# Shaping a minibinder against an SRPBCC domain-containing protein

The target was an SRPBCC domain-containing protein from an unclassified Mucilaginibacter.

Target sequence: MKEQYSISINAPRKKVWETLWGETTYTQWTAPFCEGSKAVTDWQEGSKVLFTDREDRGMIAVIARCIPYEYMSFKMLGELVNGIEDFTSENARKIAGAFENYTLTPEGDKTLLVINLTGMNMDKGIMDYLAAAWPKALEALKLIAEE

Starting minibinder: MSEFDKLFSPEEKKEIRKALEKVKKYGEIGNYLPAQREYNDLKKLLKSLAGGGVSDEKIDKMAEYFLAKVVNQ

In silico complex, binder last:
Amino acid sequence: MKEQYSISINAPRKKVWETLWGETTYTQWTAPFCEGSKAVTDWQEGSKVLFTDREDRGMIAVIARCIPYEYMSFKMLGELVNGIEDFTSENARKIAGAFENYTLTPEGDKTLLVINLTGMNMDKGIMDYLAAAWPKALEALKLIAEE
Amino acid sequence: MSEFDKLFSPEEKKEIRKALEKVKKYGEIGNYLPAQREYNDLKKLLKSLAGGGVSDEKIDKMAEYFLAKVVNQ
């Protein structure tokens, strides 16, 4: 399964990057997905990332590539269920090896952000639901980054 | 009103709504797998409420219908 989302943001790549991965701003722009969402990581290439809610549920990924202000790639590994890491269940295997990739390209003084999602084997209903949330989150990101 | 809305009592629709809010909660964190897990539980609930004779395809259509209603509110 492949999905792509894009948005033009009237801010330079450095500001967009810092908004995407800043602790406070991450929670703000991802709020259309879930109030209180977090990314728990040291943001270094090769490091683990826990994409969690307040109940320690979510996804486990690794930062497959990080080129500051240009490219961030998350490779999905498994599921976090009530704080417990699960890499082998049928549900975890639906996303194992999937990628969530962020590309920032300059457009004069603006930034084109492109997000590519690949390798997910989820039910159509949930993928359709998630596809509806992405534009809302990207509009929130735009508003924050343009301040 | 969809045919699916008529299949369930007010009490059953309350249970369905609670399950939908869990799916919405995890879908809203951009977390595909927890959202998928809650969606699986929603489908199990729908099958339990609708009866064992309902095909998996119809259960999938029910889940899609109800989730779309919650998302579009």

All structures and binding outcomes here were predicted by computer, not measured.

## Tyr32Leu/Leu33Val/Glu64Ala

The first mutant shrank the binder's Tyr32 and Leu33 in helix 3 and Glu64 in helix 4. Their contacts were unknown, since the starting design could not be placed reliably on the target. The predicted effect was negative. The mutant's placement was also uncertain, leaving no structural explanation.

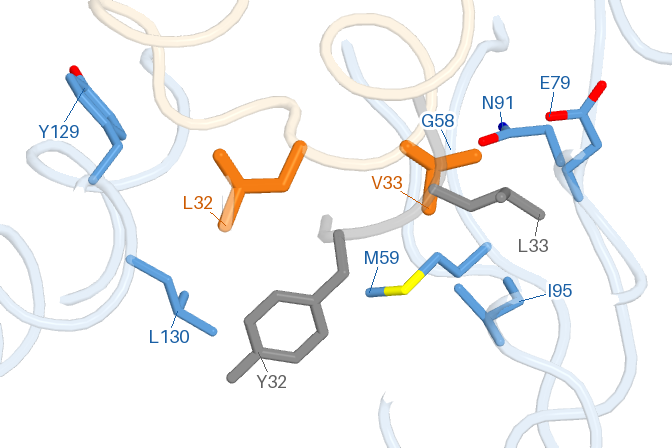
Leu33Val and Tyr32Leu near target Met59, Ile95 and Leu130, with old side chains gray, new ones orange and target residues blue. Only one of the repeated predictions is pictured each time, with dashes for its possible hydrogen bonds; a bond that most other predictions lack is treated as absent in the text.

## Leu33Val

Next, Leu33 alone became valine, again in the unplaced starting design. This was a poorer predicted binder, still without a dependable pose. Valine is shorter than leucine and less comfortable in a helix, and either property may have mattered.

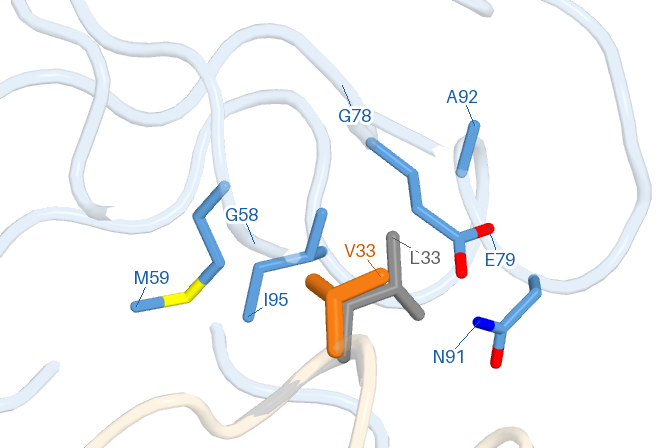
Leu33Val among target Met59, Glu79, Asn91 and Ile95.

## Leu33Thr

The same leucine then became threonine, which resembles valine in shape but carries a hydroxyl. The change was predicted to diminish binding. No trustworthy contacts emerged, but the two results together suggested that short, beta-branched side chains did not suit position 33.

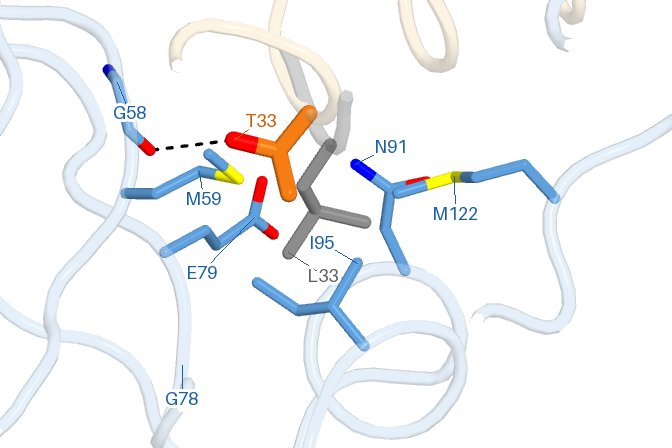
Leu33Thr beside target Met59, Asn91, Ile95 and Met122.

## Lys25Leu/Glu64Asp/Val71Phe

This mutant removed the charge of Lys25 in helix 2, while shortening Glu64 and enlarging Val71 in helix 4. None had known partners yet. The modelled interaction got weaker. With the pose unresolved and the changes made together, the cause stayed open.

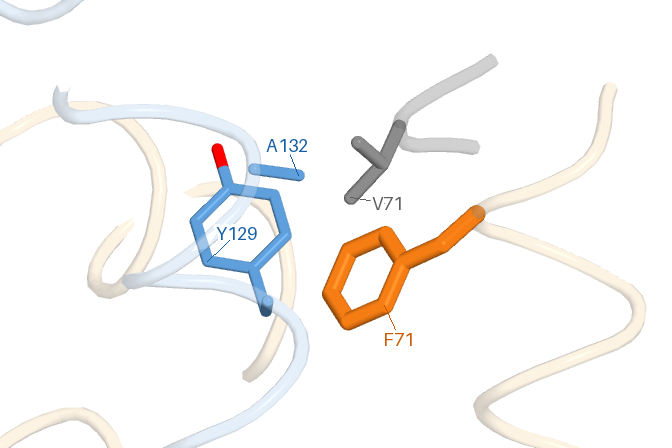
Val71Phe near target Tyr129 and Ala132.

## Tyr26Phe

In helix 2, the binder's Tyr26, its contacts still undefined, lost its hydroxyl. Predicted binding was essentially unchanged, and the starting design remained the parent sequence. The phenylalanine did lie against target Arg57, but that contact brought no evident advantage.

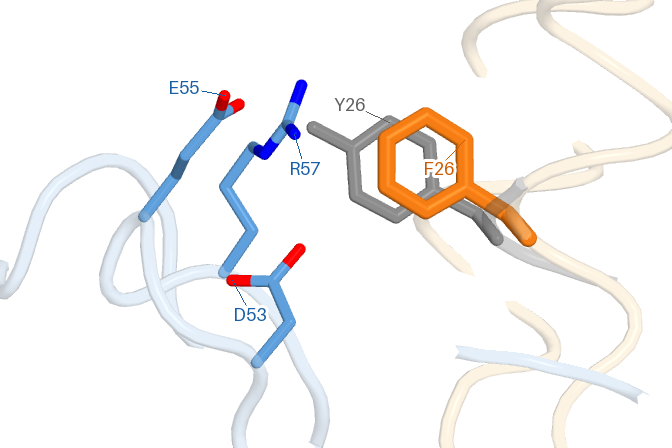
Tyr26Phe beside target Asp53, Glu55 and Arg57.

## Tyr39Phe

The same swap was made at Tyr39 in helix 3, also without known partners. Here the predicted effect was positive, and the mutant became the parent sequence. The binder now had a credible pose, with Phe39 resting on target Asp123 and Ile126. A less polar ring may have settled more easily beside the isoleucine in this version of the binder.

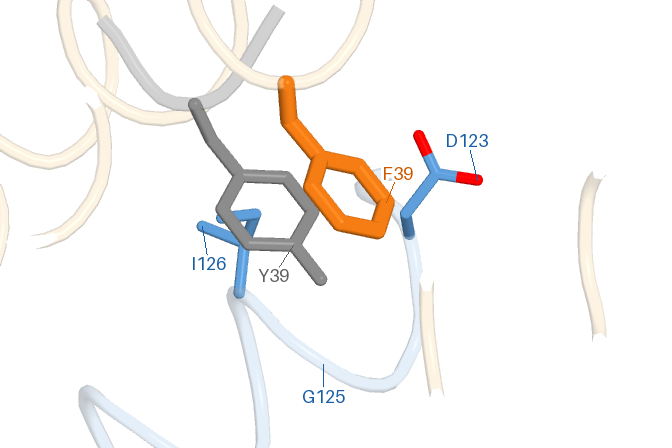
Tyr39Phe near target Asp123, Gly125 and Ile126.

## Gln36Lys

One helical turn away, Gln36 became lysine. The glutamine had touched target Asn91, Lys94, Met122, Asp123 and Ile126, hydrogen-bonding to both the backbone and side chain of Asp123. The change was predicted to impair binding severely, and the pose became uncertain. Lysine cannot both donate and accept hydrogen bonds as an amide does, and target Lys94 may have repelled it.

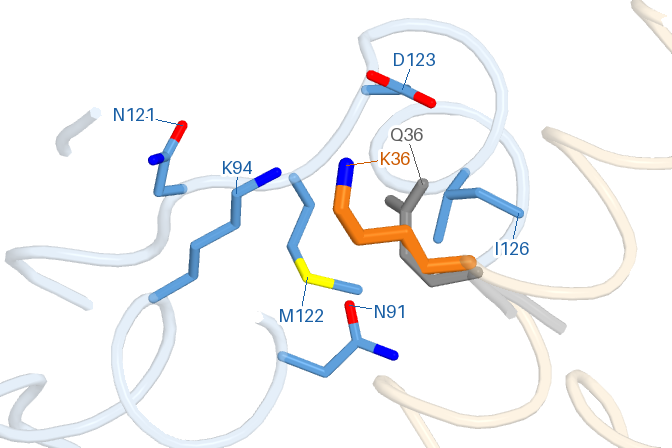
Gln36Lys among target Lys94, Met122, Asp123 and Ile126.

## Gly27Phe

Gly27, in the loop between helices 2 and 3, had only grazed target Tyr129 and was now replaced by phenylalanine. The predicted effect was about neutral, so glycine stayed. The ring met target Ile126 and Tyr129, and the binder's Asn31 and Leu33 gained contacts, but its Gln36 lost touch with target Ile126. Gains and losses may have cancelled.

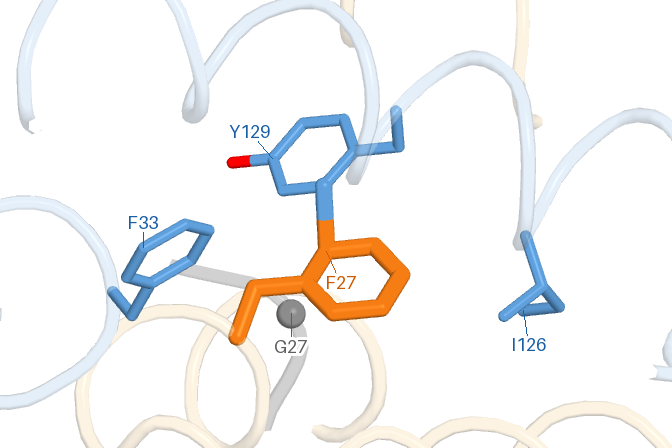
Gly27Phe near target Phe33, Ile126 and Tyr129.

## Gly30His

Further along that loop, histidine replaced Gly30, which had lightly brushed target Phe33 and Cys34. The modelled interaction got stronger, and the change was kept.

His30 hydrogen-bonded to the target's Tyr26, Glu100 and Tyr102 and nestled against its Phe51. The pose shifted, bringing helix 2 into polar contacts with target Glu55 and Tyr129 and separating the binder's Glu64 from the like-charged target Asp123. Histidine probably suited this aromatic yet polar site because its ring can both pack and hydrogen-bond, though the shift may also have contributed.

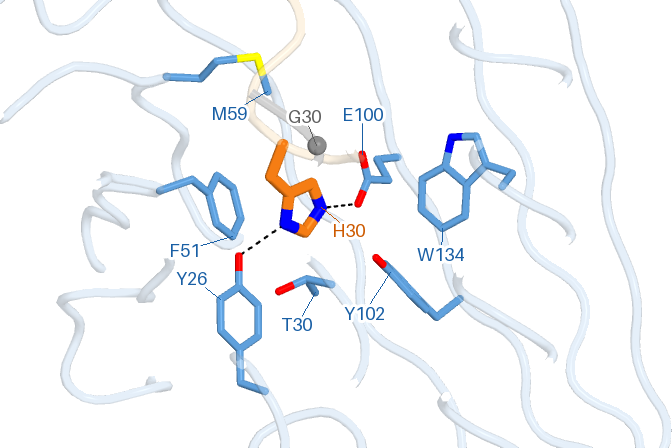
Gly30His among target Tyr26, Phe51, Glu100 and Tyr102, with the old binder laid onto the new pose.

## Asp5Glu/Tyr26Trp/Gly53Ser

Two of these binder residues, Asp5 in helix 1 and Gly53 in a loop, had no lasting contact with the target. The third, Tyr26, hydrogen-bonded to target Glu55 and Arg57. The mutant was a poorer predicted binder. Trp26 still leaned on the arginine but lost those bonds, a plausible cause that this combination could not isolate.

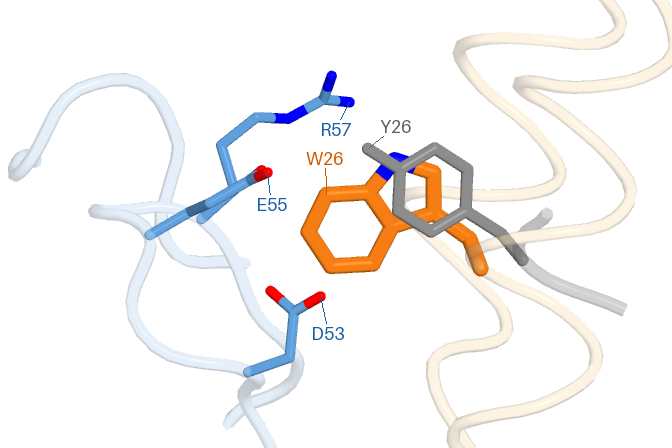
Tyr26Trp near target Asp53, Glu55 and Arg57.

## Gly27Gln/Leu33Phe/Glu64Arg

This mutant enlarged three binder residues. Gly27 had skimmed target Tyr129 and Ala133, Glu64 had rested on target Lys124, and Leu33 had sat among target Met59, Glu79, Asn91, Ile95 and Met122. The modelled interaction got far weaker, and no reliable placement remained. Phenylalanine may have overfilled the leucine's pocket, although either other change could have contributed.

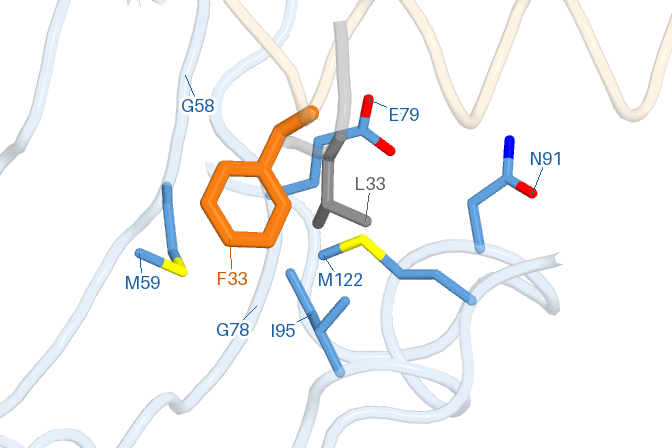
Leu33Phe among target Met59, Glu79, Ile95 and Met122.

## Tyr26Trp

Now the only change was tryptophan for the binder's Tyr26, the hydrogen-bond partner of target Glu55 and Arg57. It was predicted to diminish binding. The larger ring lay against target Asp53 and Arg57 without those bonds, and the binder's Tyr32 lost its hydrogen bond to target Trp134. Extra bulk at this charged patch apparently disturbed the fit further away.

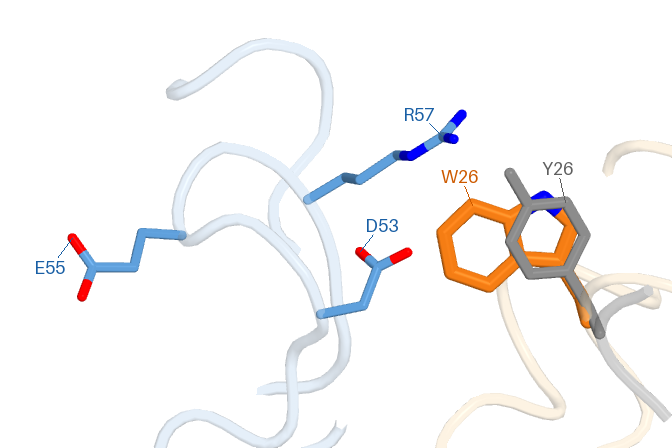
Tyr26Trp alongside target Asp53, Glu55 and Arg57.

## Ile29Thr/Leu33Met/Lys43Arg

Before these changes, the binder's loop residue Ile29 lay against target Trp29, Thr30, Ala133, Trp134 and Ala137. In helix 3, Leu33 occupied its pocket and Lys43 formed a salt bridge with target Asp123. The predicted effect was strongly negative.

Thr29 merely brushed target Phe33 and Cys34. Met33 kept most of leucine's contacts, while Arg43 kept its bridge and added one to target Glu90, but approached the positive target Lys94. Lost hydrophobic packing at position 29 seemed the likeliest cause, though it was not tested alone.

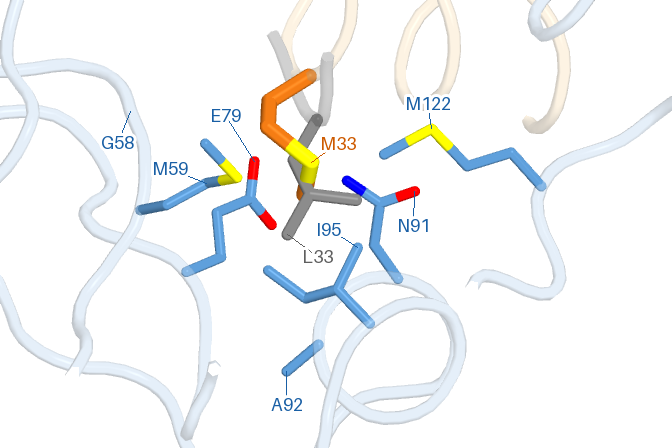
Leu33Met among target Met59, Glu79, Asn91 and Ile95.

## Arg37Lys

Arg37 in helix 3, salt-bridged to target Glu79, became lysine. The change was predicted to impair binding. Despite keeping the charge, lysine lost the bridge and only just reached target Asn91. The pairing probably depended on arginine's longer reach and broad guanidinium group.

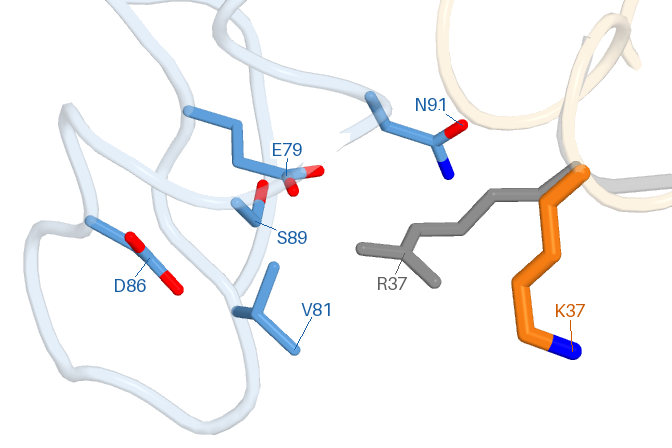
Arg37Lys near target Glu79, Val81 and Asn91.

## Glu28Ser/Glu64Leu/Leu67Gly

Of the residues changed here, the binder's loop Glu28 had touched target Ala31 and Phe33, hydrogen-bonding to the latter's backbone. In helix 4, Glu64 had met target Lys124, and Leu67 target Tyr129. The result was a far poorer predicted binder with no dependable pose. Glycine at 67 may have both removed packing and loosened the helix, but the changes could not be separated.

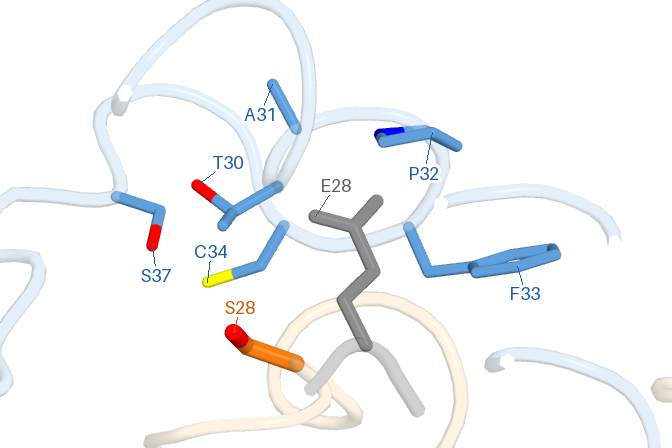
Glu28Ser near target Ala31, Phe33 and Cys34.

## Tyr26Gln

Glutamine next replaced the binder's Tyr26, still bonded to target Glu55 and Arg57. This was predicted to boost binding, and it entered the parent sequence. Gln26 kept the packing and hydrogen bond with the arginine but let go of the glutamate. Since phenylalanine had been neutral earlier and tryptophan unfavorable, a slimmer, flexible polar side chain seemed to suit this patch, although the contacts alone did not explain the gain.

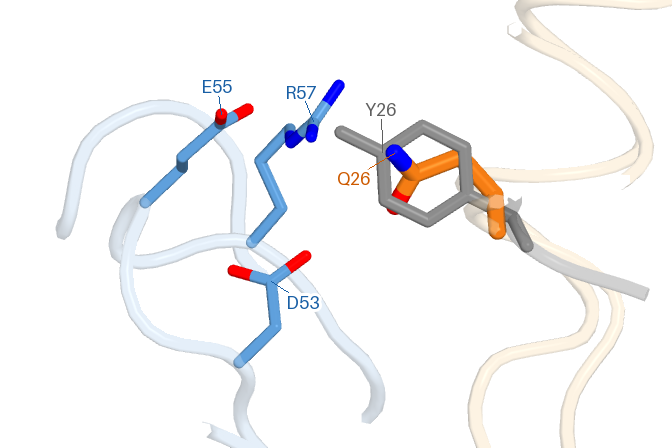
Tyr26Gln beside target Asp53, Glu55 and Arg57.

## Leu20Ala/Phe39Tyr/Gln73Glu

This mutant changed Leu20 in helix 2 and the terminal Gln73, neither in steady contact with the target. It also restored tyrosine at 39, where phenylalanine had touched target Asp123, Gly125 and Ile126. It was a better predicted binder, and all three changes were carried forward.

Tyr39 kept the same neighbors, while the backbone of the binder's Gly27 gained a hydrogen bond to target Tyr129. The contacts offered no clear cause, but phenylalanine at 39 was evidently dispensable in this setting.

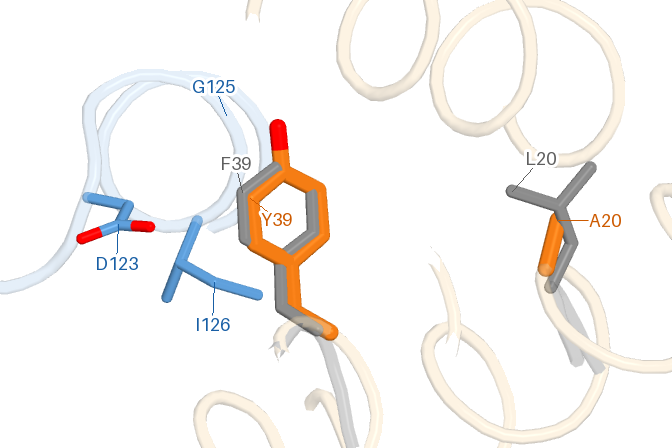
Phe39Tyr and Leu20Ala, shown with target Asp123, Gly125 and Ile126.

## Gln26Asp/Leu33Lys

Charges were introduced at Gln26, which bonded to target Arg57, and at Leu33, whose neighbors included target Met59, Ile95 and Met122. The modelled interaction got much weaker, and the binder could no longer be placed with confidence. Burying lysine among those hydrophobic side chains was probably costly, and aspartate may also have been repelled by target Asp53 and Glu55.

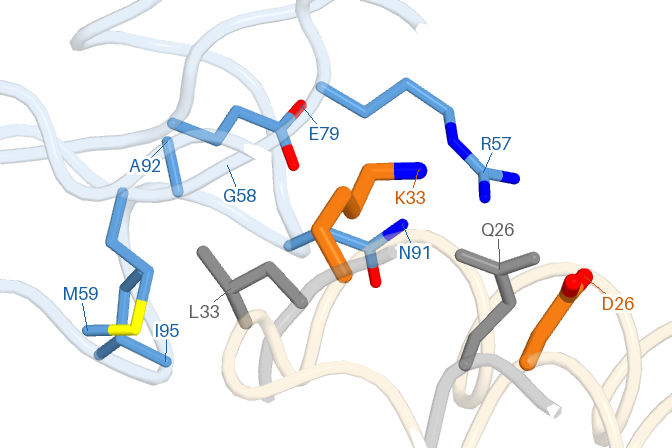
Leu33Lys and Gln26Asp, shown with target Arg57, Met59, Glu79 and Ile95.

## Glu28Ile/Leu67Met

Isoleucine replaced Glu28, which by now lay against target Ala31 and Cys34, and methionine replaced Leu67, which only skimmed target Gly125, Ile126 and Tyr129. The pair was predicted to improve binding and was kept.

Ile28 settled against target Tyr129 and Leu130, and Met67 reached the same tyrosine. The backbones of the binder's Ile28 and Ile29 hydrogen-bonded to that of target Phe33, and its Gln26 gained a bond to target Asp53. Better hydrophobic cover and a reseated loop probably helped, though neither change could be credited alone.

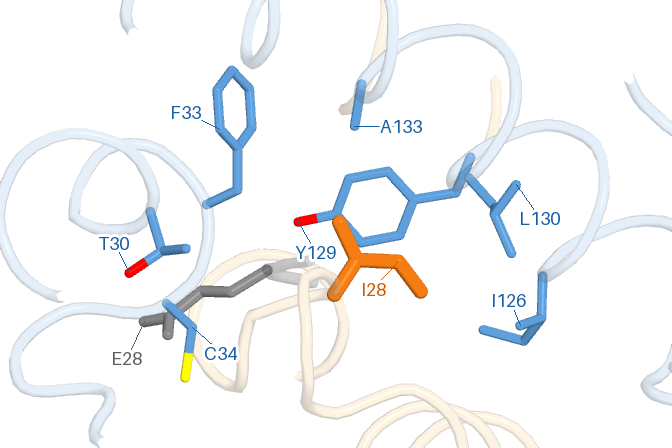
Glu28Ile among target Phe33, Tyr129 and Leu130.

## What this target wanted from a binder

That last mutant was the best overall, a far better predicted binder than the start, with a confidently modelled interface. It carried Leu20Ala/Tyr26Gln/Glu28Ile/Gly30His/Leu67Met/Gln73Glu.

Final sequence: MSEFDKLFSPEEKKEIRKAAEKVKKQGIIHNYLPAQREYNDLKKLLKSLAGGGVSDEKIDKMAEYFMAKVVNE

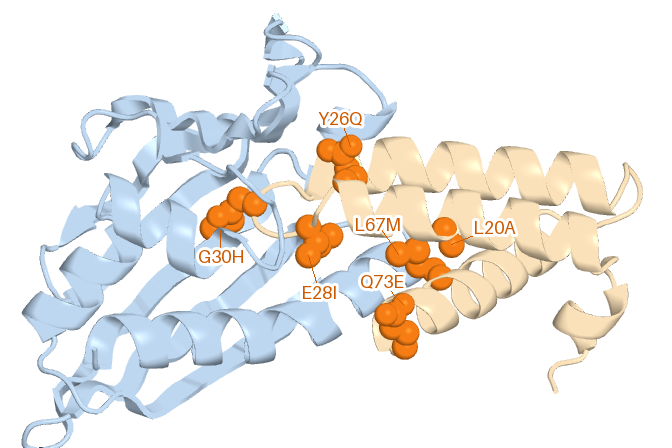
The whole final complex, with the target pale blue, the binder pale orange and side chains that differ from the start as orange spheres.

The predictions favored an interface carried by the binder's loop around position 30 and the helix after it. In the loop, they favored hydrophobic side chains at 28 and 29, facing target Phe33, Tyr129, Leu130 and Trp134, and histidine at 30, bonded to target Tyr26, Glu100 and Tyr102. Just before the loop, a neutral amide at 26 suited target Asp53 and Arg57.

In helix 3, the favored design kept Tyr32, which packed among the target's methionines and bonded to its Glu100 and Trp134. It also kept leucine at 33 for the pocket by target Met59 and Ile95, glutamine at 36 and lysine at 43 for target Asp123, and arginine at 37 for target Glu79. Either tyrosine or phenylalanine served at 39, depending on the surrounding sequence. From helix 4, hydrophobic Met67 and Val71 covered target Tyr129.

The predictions argued against valine or threonine at binder position 33, tryptophan at 26, and lysine at 36 or 37. Less certainly, because these came only in combinations, they also disfavored other replacements of Leu33, aspartate at 26, threonine at 29 and glycine at 67.